# Mutating a minibinder against RimP

The target is ribosome maturation factor RimP from Entomoplasmataceae.

Target sequence: MRNFTTVKDQIIKIVEPILKESGLKIYEINNYFDFDSDILQILVEDLAKPNKPLDFDDITKSNELISQALDQLEELSDAYMLEIASAGAEKPIKDKDQLIKAIGDYIHLELNKSVNNQNTIEGTLLSYDEVNDSFILGYFLKGQKKKHNFTFNEVKSIRYAVKF

Starting binder sequence: SALEKLKKLIKKLKDALKKANPKYITIITFKNGKKKKKKKDYEKLIKYIEKRKKNVKNPEIKEDVDEILEVLDEMIKEGELEDLPVILNPEE

Here is the predicted structure of the unmutated complex.
């Protein structure tokens, strides 16, 4: 897609208000070439809660409105594929604000230093303490419920995880 | 007409996907812009759908996608080329 960098801001201006009306927001916008076609990918998530499953009617209605609205951009006059999709289940949590929004969700921690011979822990993010700037993860170890207190800087990586 | 068949199949697929309540939803729409669609453009859409179909586990949805692919082949043969919103990819 020619001029994608230039057009991206115009696409955001069109797409954001449409998604917001359905309680959704842009997670990521990508342009790539596959299947011998230019693909405009718009990954969406819930406006308030990043791991919340999307309502089928909200995303399909948003797709119809976005598709119609993008027809007005002269910069998109060449043929392309519009892909509007849910952001993935195991997306990374990149900053503290995102982690605070993940309270109540099932997450995967990779620790900088092993704790009790464990480099990774999966569990439910229970709470955030503003005073100590710390989080509590609830998890199971050998059938027993445990809690792990940590700060954002103590972890190597954080991502959403699927609870089985 | 093939176009009318396709519209009915897309609605059938949409209804089946809604009933399945998938965790992840992907919607693909082939956008022609201001150019008239060509046979080659529909072949690209077919390749995309075939790749995404491999991830479909629900047999009813897989069958619905197969029917859509058959009608797209008919549209290529008949020369009926329109913008096509296709909703794909139920939760794995």
């Amino acid at each position: 897609m020619r001029n994608f960098t230039t057009v991206k801001d115009q696409i955001i201006k069109i797409v954001e208000p449409i998604l917001k009306e359905s309680g959704l927001k842009i997670y990521e916008i990508n342009n790539y070439f596959d299947f011998d076609s230019d693909i405009l990918q718009i990954l969406v998530e819930d406006l308030a809660k990043p791991n919340k499953p999307l309502d089928f009617d909200d995303i399909t209605k948003s797709n119809e409105l976005i598709s119609q609205a993008l027809d007005q951009l002269e910069e998109l006059s060449d043929a392309y594929m519009l892909e509007i999709a849910s952001a993935g289940a195991e997306k990374p949590i990149k900053d503290k604000d995102q982690l605070i929004k993940a309270i109540g969700d099932y997450i995967h921690l990779e620790l900088n230093k092993s704790v009790n011979n464990q480099n990774t822990i999966e569990g439910t993010l229970l709470s955030y303490d503003e005073v100590n700037d710390s989080f509590i993860l609830g998890y199971f170890l050998k059938g027993q419920k445990k809690k792990h207190n940590f700060t954002f800087n103590e972890v190597k990586s954080i991502r959403y995880a699927v609870k089985f | 007409s093939a176009l009318e068949k396709l519209k009915k199949l897309i609605k059938k697929l949409k209804d089946a996907l809604k009933k399945a309540n998938p965790k992840y939803i992907t919607i693909i729409t082939f956008k022609n812009g201001k150019k008239k669609k060509k046979k080659k453009d529909y072949e690209k859409l077919i390749k995309y759908i075939e790749k995404r179909k491999k991830n479909v586990k629900n047999p009813e949805i897989k069958e619905d996608v197969d029917e859509i692919l058959e009608v797209l082949d008919e549209m290529i043969k008949e020369g009926e080329l329109e913008d096509l919103p296709v909703i794909l990819n139920p939760e794995e």

All structures and binding effects here are computed rather than measured, so they may be mistaken.

## Ile27 to Phe, Lys35 to Ile

Say we mutate the binder's isoleucine 27 to phenylalanine and lysine 35 to isoleucine. Gain, loss, or no real change in predicted binding?

No real change, so the starting sequence remains the working design. On the binder's first strand, Phe27 rests against target Ile59, Thr60 and Asn63 and pairs backbones with Ile84, just as isoleucine does. The site appears to accept either hydrophobic shape. Loop position 35 loses its salt bridge to target Asp78.

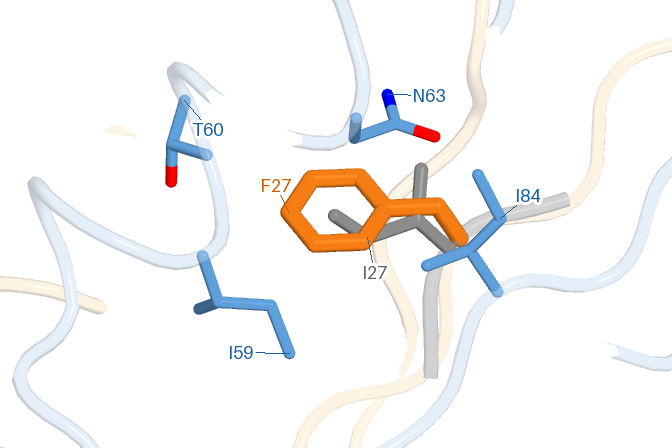
Isoleucine 27 (gray) to phenylalanine (orange), with target Ile59, Thr60, Asn63 and Ile84 in blue. Each close-up shows one of several predicted models, with close polar atoms joined by dashes; the discussion ignores those that don't recur across predictions.

## Lys35 to Ile, Lys51 to Arg

Does mutating lysine 35 to isoleucine and lysine 51 to arginine reduce binding?

No, predicted binding holds, and the working design stays. On the binder's second helix, Arg51 keeps the contact with target Phe35 and adds a salt bridge to Asp34. Binder position 35 again releases target Asp78.

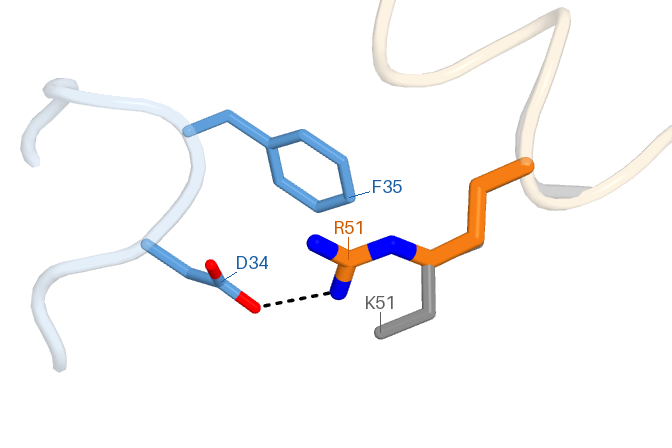
Lysine 51 to arginine beside target Asp34 and Phe35, with the old binder overlaid on the new pose.

## Lys35 to Thr

Would a candidate with lysine 35 to threonine bind better or worse than the working design?

Neither; it is predicted to be about the same and is not kept. The bridge to target Asp78 disappears while binder Lys51 gains one to target Asp34. The Asp78 pairing looks dispensable, as salt bridges exposed to water often are.

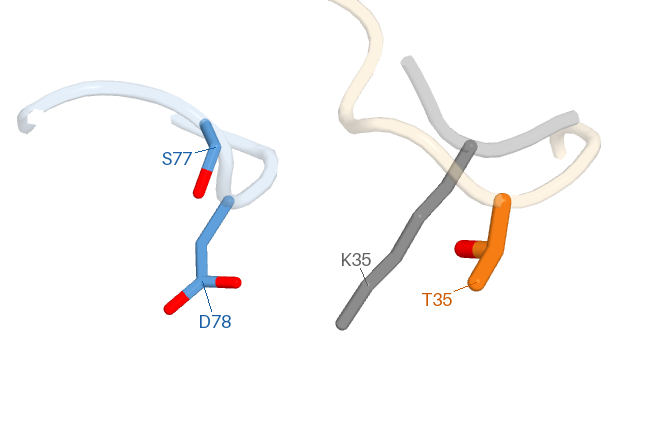
Lysine 35 to threonine near target Ser77 and Asp78.

## Pro85 to Ala

Does proline 85 to alanine damage the interface?

No, it is predicted to benefit binding, and Ala85 enters the working design. Neither loop residue touches the target steadily. Elsewhere, binder Thr29 gains a hydrogen bond to target Asn63, and binder Arg52 a salt bridge to target Glu83. Removing proline's backbone constraint may let the binder settle differently.

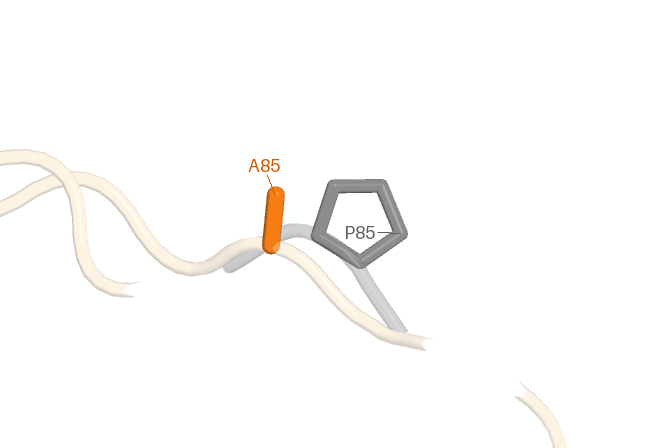
Proline 85 to alanine, with no target residue close enough to draw.

## Lys34 to Thr, Lys35 to Arg

How do lysine 34 to threonine and lysine 35 to arginine affect the computed favorability of binding?

It goes down, and both are dropped. Binder Thr34 keeps the backbone bond to target Ser77 and adds packing and another hydrogen bond there. Binder Arg35 loses the packing and salt bridge with target Asp78. Earlier candidates tolerate losing that bridge, so the contacts do not fully explain the decline.

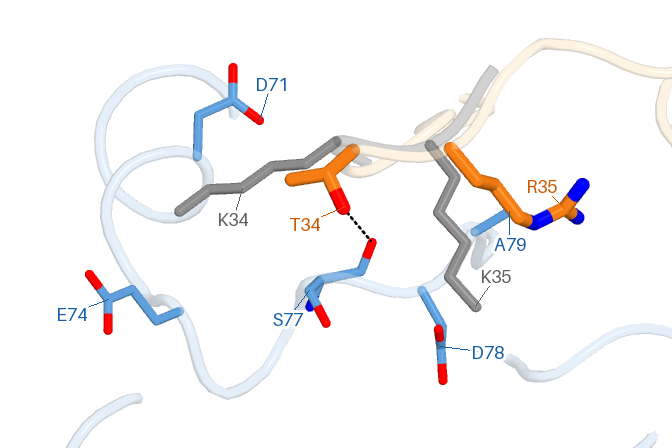
Lysine 34 to threonine and lysine 35 to arginine near target Ser77 and Asp78.

## Tyr24 to Val, Lys31 to His

Does a candidate with tyrosine 24 to valine and lysine 31 to histidine outperform the working design?

No, it is predicted to bind far worse. Binder Tyr24 lies against target Ser86, Gly88 and Ala89, which the smaller valine scarcely reaches. On the first strand, binder His31 hydrogen-bonds to target Ser67 and Asp71 but lacks lysine's salt bridge to Asp71. Lost packing, lost charge or both could be responsible.

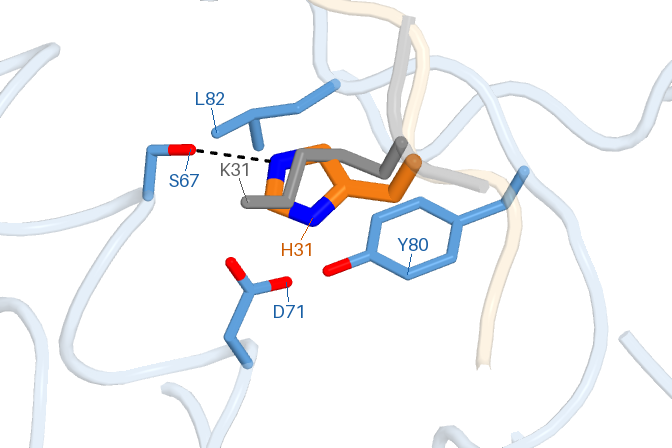
Lysine 31 to histidine among target Ser67, Asp71, Tyr80 and Leu82.

## Ile87 to Arg

Suppose we engineer isoleucine 87 to arginine into the binder. Is a gain, a loss or no real change in binding expected?

A large loss. Ile87, on the binder's second strand, sits against target Phe56. With arginine the complex cannot be modelled reliably, so its contacts are unknown. A charge may be poorly tolerated at this hydrophobic contact.

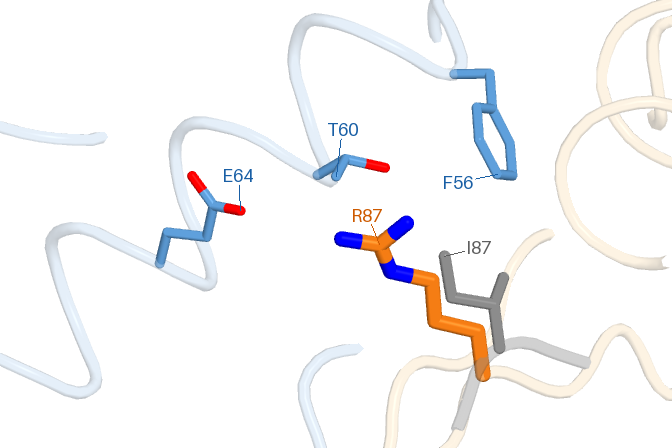
Isoleucine 87 to arginine, with target Phe56, Thr60 and Glu64.

## Asn32 to Glu, Asp41 to Glu, Tyr48 to Phe

Do asparagine 32 to glutamate, aspartate 41 to glutamate and tyrosine 48 to phenylalanine reduce binding?

Yes, they reduce predicted binding. Binder positions 32 and 41 only graze the target, before and after. Without a hydroxyl, binder Phe48 loses the hydrogen bond to target Glu83; it also leaves Phe35 while staying against Ile39 and Met81. That is a plausible cause, though it is not tested alone.

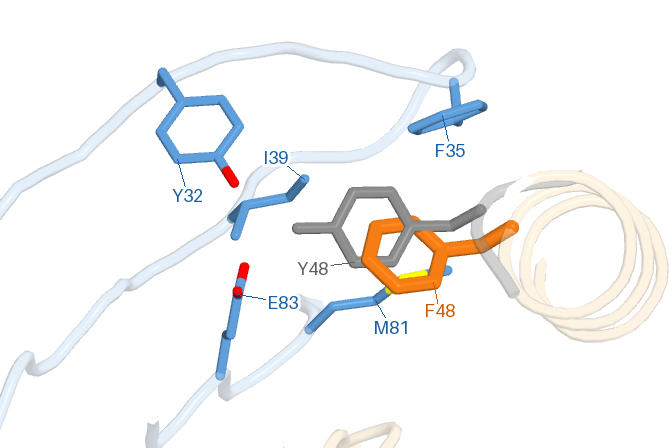
Tyrosine 48 to phenylalanine among target Phe35, Ile39, Met81 and Glu83.

## Ile28 to Trp, Ile87 to Trp

With isoleucine 28 to tryptophan and isoleucine 87 to tryptophan, is binding better or worse?

Worse; modelled binding drops. Binder Trp28 turns a glancing contact into packing against target Met81 and Glu83, with a hydrogen bond to the latter. Binder Trp87 keeps target Phe56 and reaches Thr60, which binder Ile27 no longer touches. The bulky rings may disturb the fit of the strands despite their added contacts.

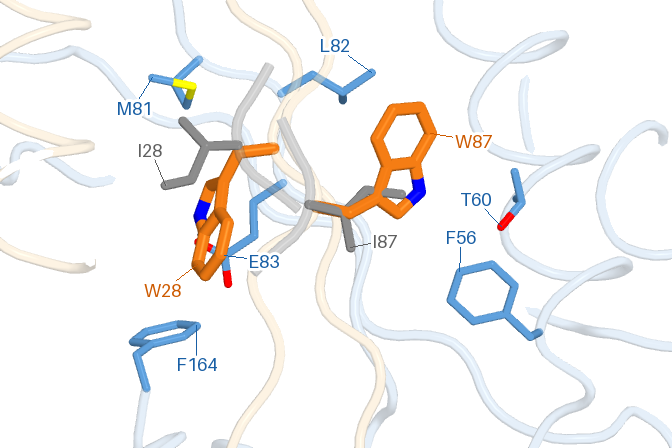
Isoleucines 28 and 87 to tryptophan near target Phe56, Thr60, Met81 and Glu83, with the old binder overlaid on the new pose.

## Lys31 to Leu, Lys44 to Val

Would lysine 31 to leucine and lysine 44 to valine harm the interface?

Yes, binding is expected to suffer. Binder Leu31 keeps the backbone bond to target Tyr80 but cannot reproduce lysine's polar bonds to Ser67 and Asp71. On the second helix, binder Val44 trades a hydrogen bond to target Asp36 for packing against Phe35 and Met81. Hydrophobic contact seems a poor substitute at one or both sites.

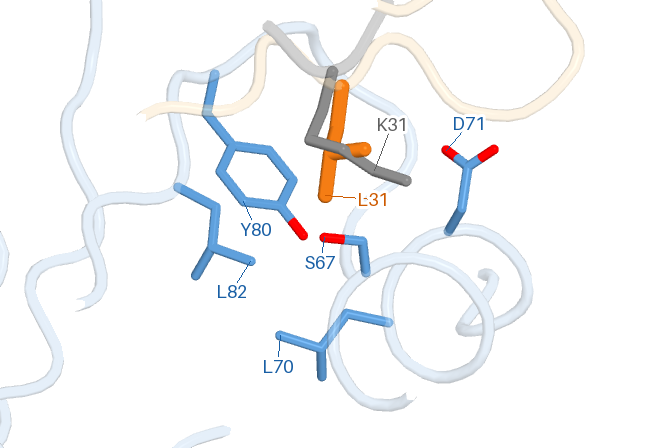
Lysine 31 to leucine among target Ser67, Asp71, Tyr80 and Leu82.

## Leu9 to Lys, Val86 to Ile, Pro90 to Lys

What happens to the favorability of binding with leucine 9 to lysine, valine 86 to isoleucine and proline 90 to lysine?

It is predicted to rise, and all three join the working design. Binder positions 9 (first helix) and 86 (second strand) make no lasting target contact, while loop residue Lys90 newly brushes target Ser86 and Gly88. Binder Tyr48 gains packing against target Glu83. The benefit may be indirect, and no single mutation can be credited.

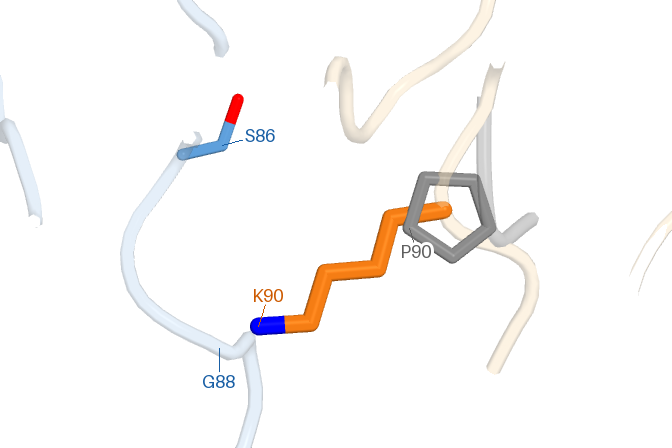
Proline 90 to lysine near target Ser86 and Gly88.

## Lys14 to Arg, Lys51 to Tyr

Does a candidate carrying lysine 14 to arginine and lysine 51 to tyrosine beat the working design at binding?

No, it is predicted to underperform. On the binder's first helix, Arg14 leans on target Phe56 as lysine does. Binder Tyr51 retains target Phe35 but, being neutral, forfeits the salt bridge to Asp34. That loss may contribute, as may reduced packing on target Met81 and Glu83.

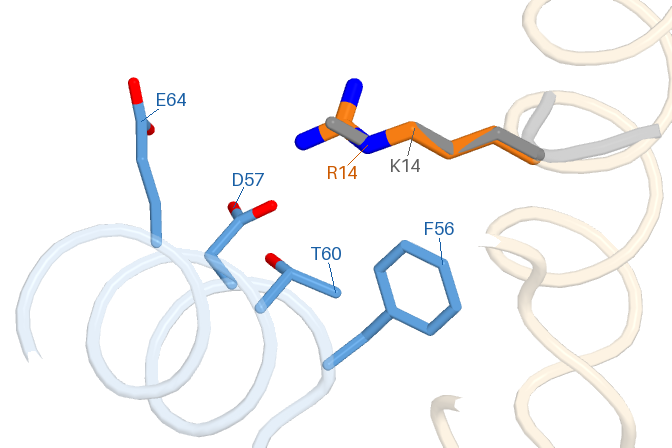
Lysine 14 to arginine near target Phe56, Asp57, Thr60 and Glu64.

## Thr29 to Glu

Say we introduce threonine 29 to glutamate. Gain, loss, or no real change in computed binding?

A large loss. This first-strand position keeps its backbone bond to target Leu82, but its side-chain hydrogen bond moves from target Asn63 to Ser67. Binder Tyr24 and Lys34 also lose hydrogen bonds. A longer, charged side chain may fit poorly against the target helix.

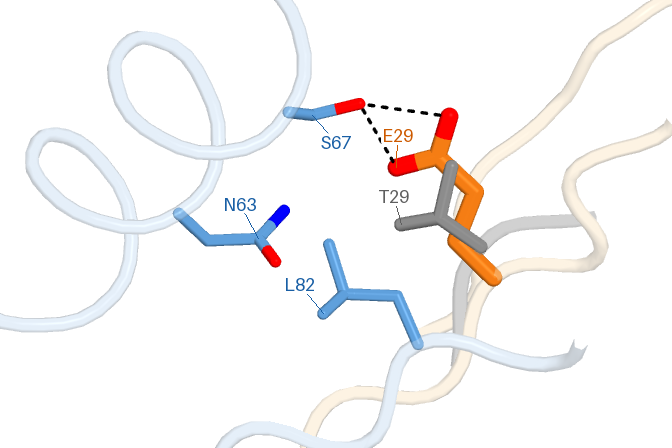
Threonine 29 to glutamate beside target Asn63, Ser67 and Leu82.

## Pro22 to Val, Ile25 to Val

Do proline 22 to valine and isoleucine 25 to valine weaken binding?

No, they increase predicted binding, and both enter the working design. Binder Val25 preserves the contact with target Phe56 and the backbone bonds to Ser86, and adds packing against Ile59. In the preceding loop, binder Val22 now just reaches target Phe56. A smaller side chain or a freer loop might seat the strand better.

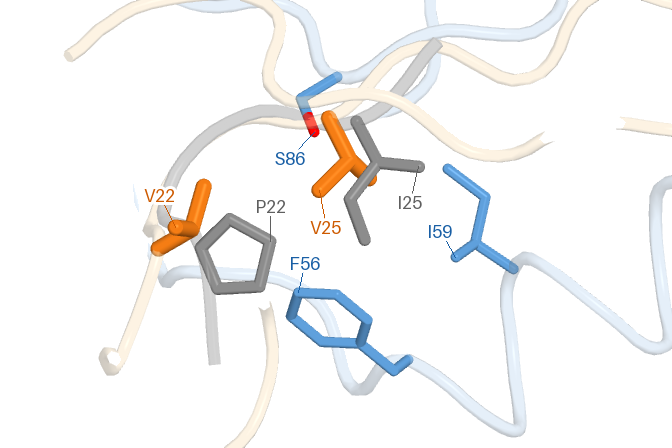
Isoleucine 25 to valine and proline 22 to valine near target Phe56, Ile59 and Ser86.

## Lys23 to Glu, Gly33 to Pro, Lys44 to Asn

Before ordering a candidate with lysine 23 to glutamate, glycine 33 to proline and lysine 44 to asparagine, should we expect better or worse binding?

Worse; predicted binding falls. In the binder's loops, Glu23 and Pro33 firm up faint contacts with target Pro53 and Ser77, respectively. Binder Asn44 hydrogen-bonds to target Phe35, Asp36 and Ser37 but lacks lysine's salt bridge to Asp36. Neutral bonds may not replace that charge.

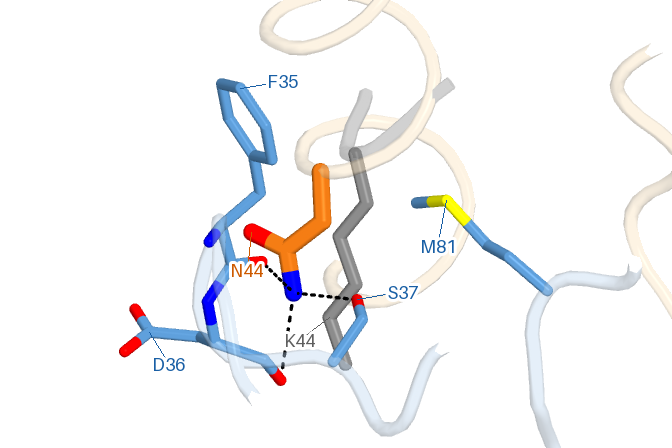
Lysine 44 to asparagine near target Phe35, Asp36 and Ser37.

## Thr29 to Tyr

Is the interface damaged by threonine 29 to tyrosine?

Yes, modelled binding suffers greatly. Binder Tyr29 keeps the backbone bond to target Leu82, adds packing against Asn63, Ser67, Leu82 and Ile84, and hydrogen-bonds to the target helix's backbone. Its binder neighbors Ile28 and Phe30, however, lose packing. Together with the glutamate result, this suggests that the site suits a small side chain.

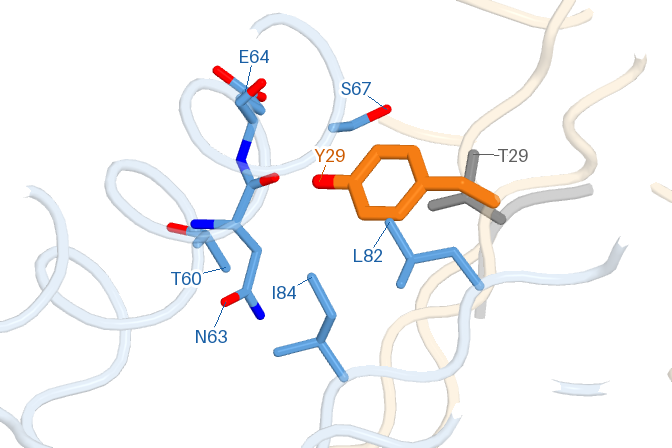
Threonine 29 to tyrosine among target Asn63, Glu64, Ser67, Leu82 and Ile84.

## Gly33 to Pro, Asp83 to Pro

How does the favorability of binding respond to glycine 33 to proline and aspartate 83 to proline?

It is computed to go down. Binder Pro33 presses on target Ser77, which glycine only skims, and binder Lys35 loses its bridge to target Asp78. Binder position 83 has no steady target contact in either form. The contacts explain little, although proline could strain either loop.

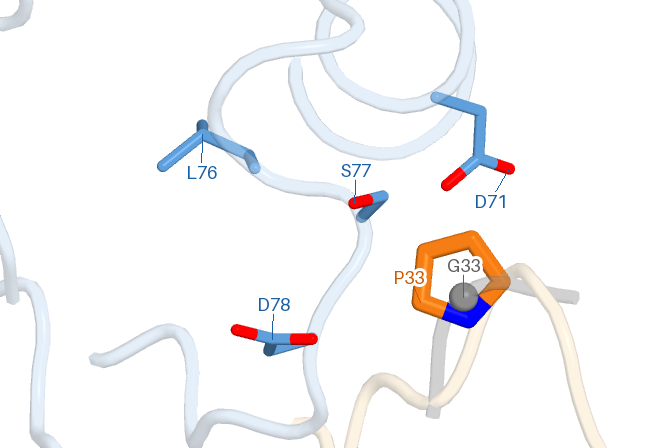
Glycine 33 to proline near target Asp71, Leu76, Ser77 and Asp78.

## Lys23 to Glu, Gly33 to Pro

Does a candidate with lysine 23 to glutamate and glycine 33 to proline outperform the working design?

No, their predicted binding is alike, and neither mutation is kept. Binder Glu23 settles against target Pro53, and binder Pro33 against target Asp71 and Ser77, while the Asp78 bridge is lost. Since this pair is tolerated, the earlier decline with lysine 44 to asparagine added points to that mutation. Less directly, it casts suspicion on aspartate 83 to proline.

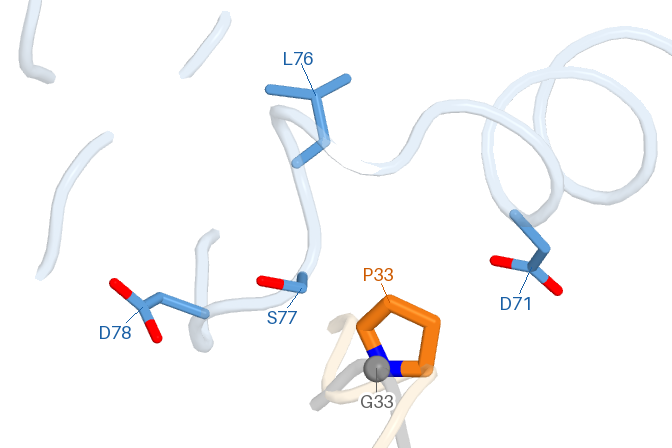
Glycine 33 to proline beside target Asp71 and Ser77.

## The resulting design

The best design overall is the candidate that introduces proline 22 to valine and isoleucine 25 to valine. It also carries proline 85 to alanine, leucine 9 to lysine, valine 86 to isoleucine and proline 90 to lysine. It is predicted to bind far better than the start, with a confidently modelled interface.

Final binder sequence: SALEKLKKKIKKLKDALKKANVKYVTIITFKNGKKKKKKKDYEKLIKYIEKRKKNVKNPEIKEDVDEILEVLDEMIKEGELEDLAIILNKEE

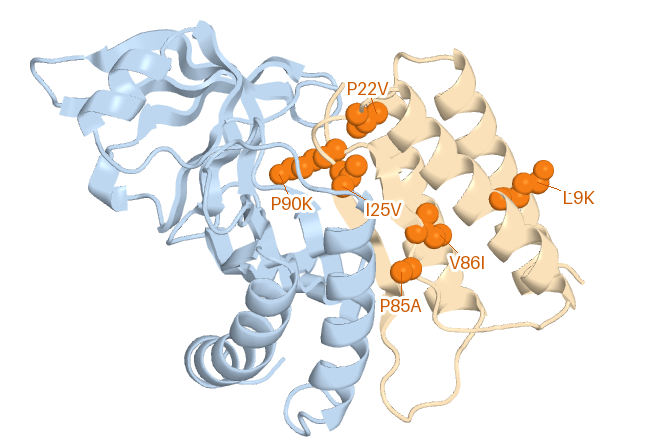
The final complex, with the target pale blue, the binder pale orange and the mutated side chains as orange spheres.

## What RimP wants from a binder

The predictions favor a binder strand that pairs with the target's own, with binder positions 25, 27, 29 and 31 bonding to the backbones of target Ser86, Ile84, Leu82 and Tyr80. Along it, they favor hydrophobic side chains at 25 and 27, a small one such as threonine at 29, and lysine at 31 facing target Ser67 and Asp71.

Around the strand, binder Leu17, Val25 and Ile87 give target Phe56 hydrophobic cover. Binder Tyr24 rests on target Ser86 and Gly88, and binder Tyr48 combines ring packing with a hydrogen bond to target Glu83. Positive side chains meet the target's acids: binder Lys14 and Lys18 at Asp57, Lys44 at Asp36, Lys51 at Asp34 and Arg52 at Glu83. The bridge to target Asp78 appears optional.

The predictions most clearly disfavor glutamate or tyrosine at binder position 29 and arginine at 87. Candidates that remove the charge at 31, 44 or 51, or place tryptophans at both 28 and 87, also fare worse, even when they add contacts. Every improvement replaces a loop proline, though only position 85 is tested alone, so the predictions may also favor freer loops around an otherwise preserved interface.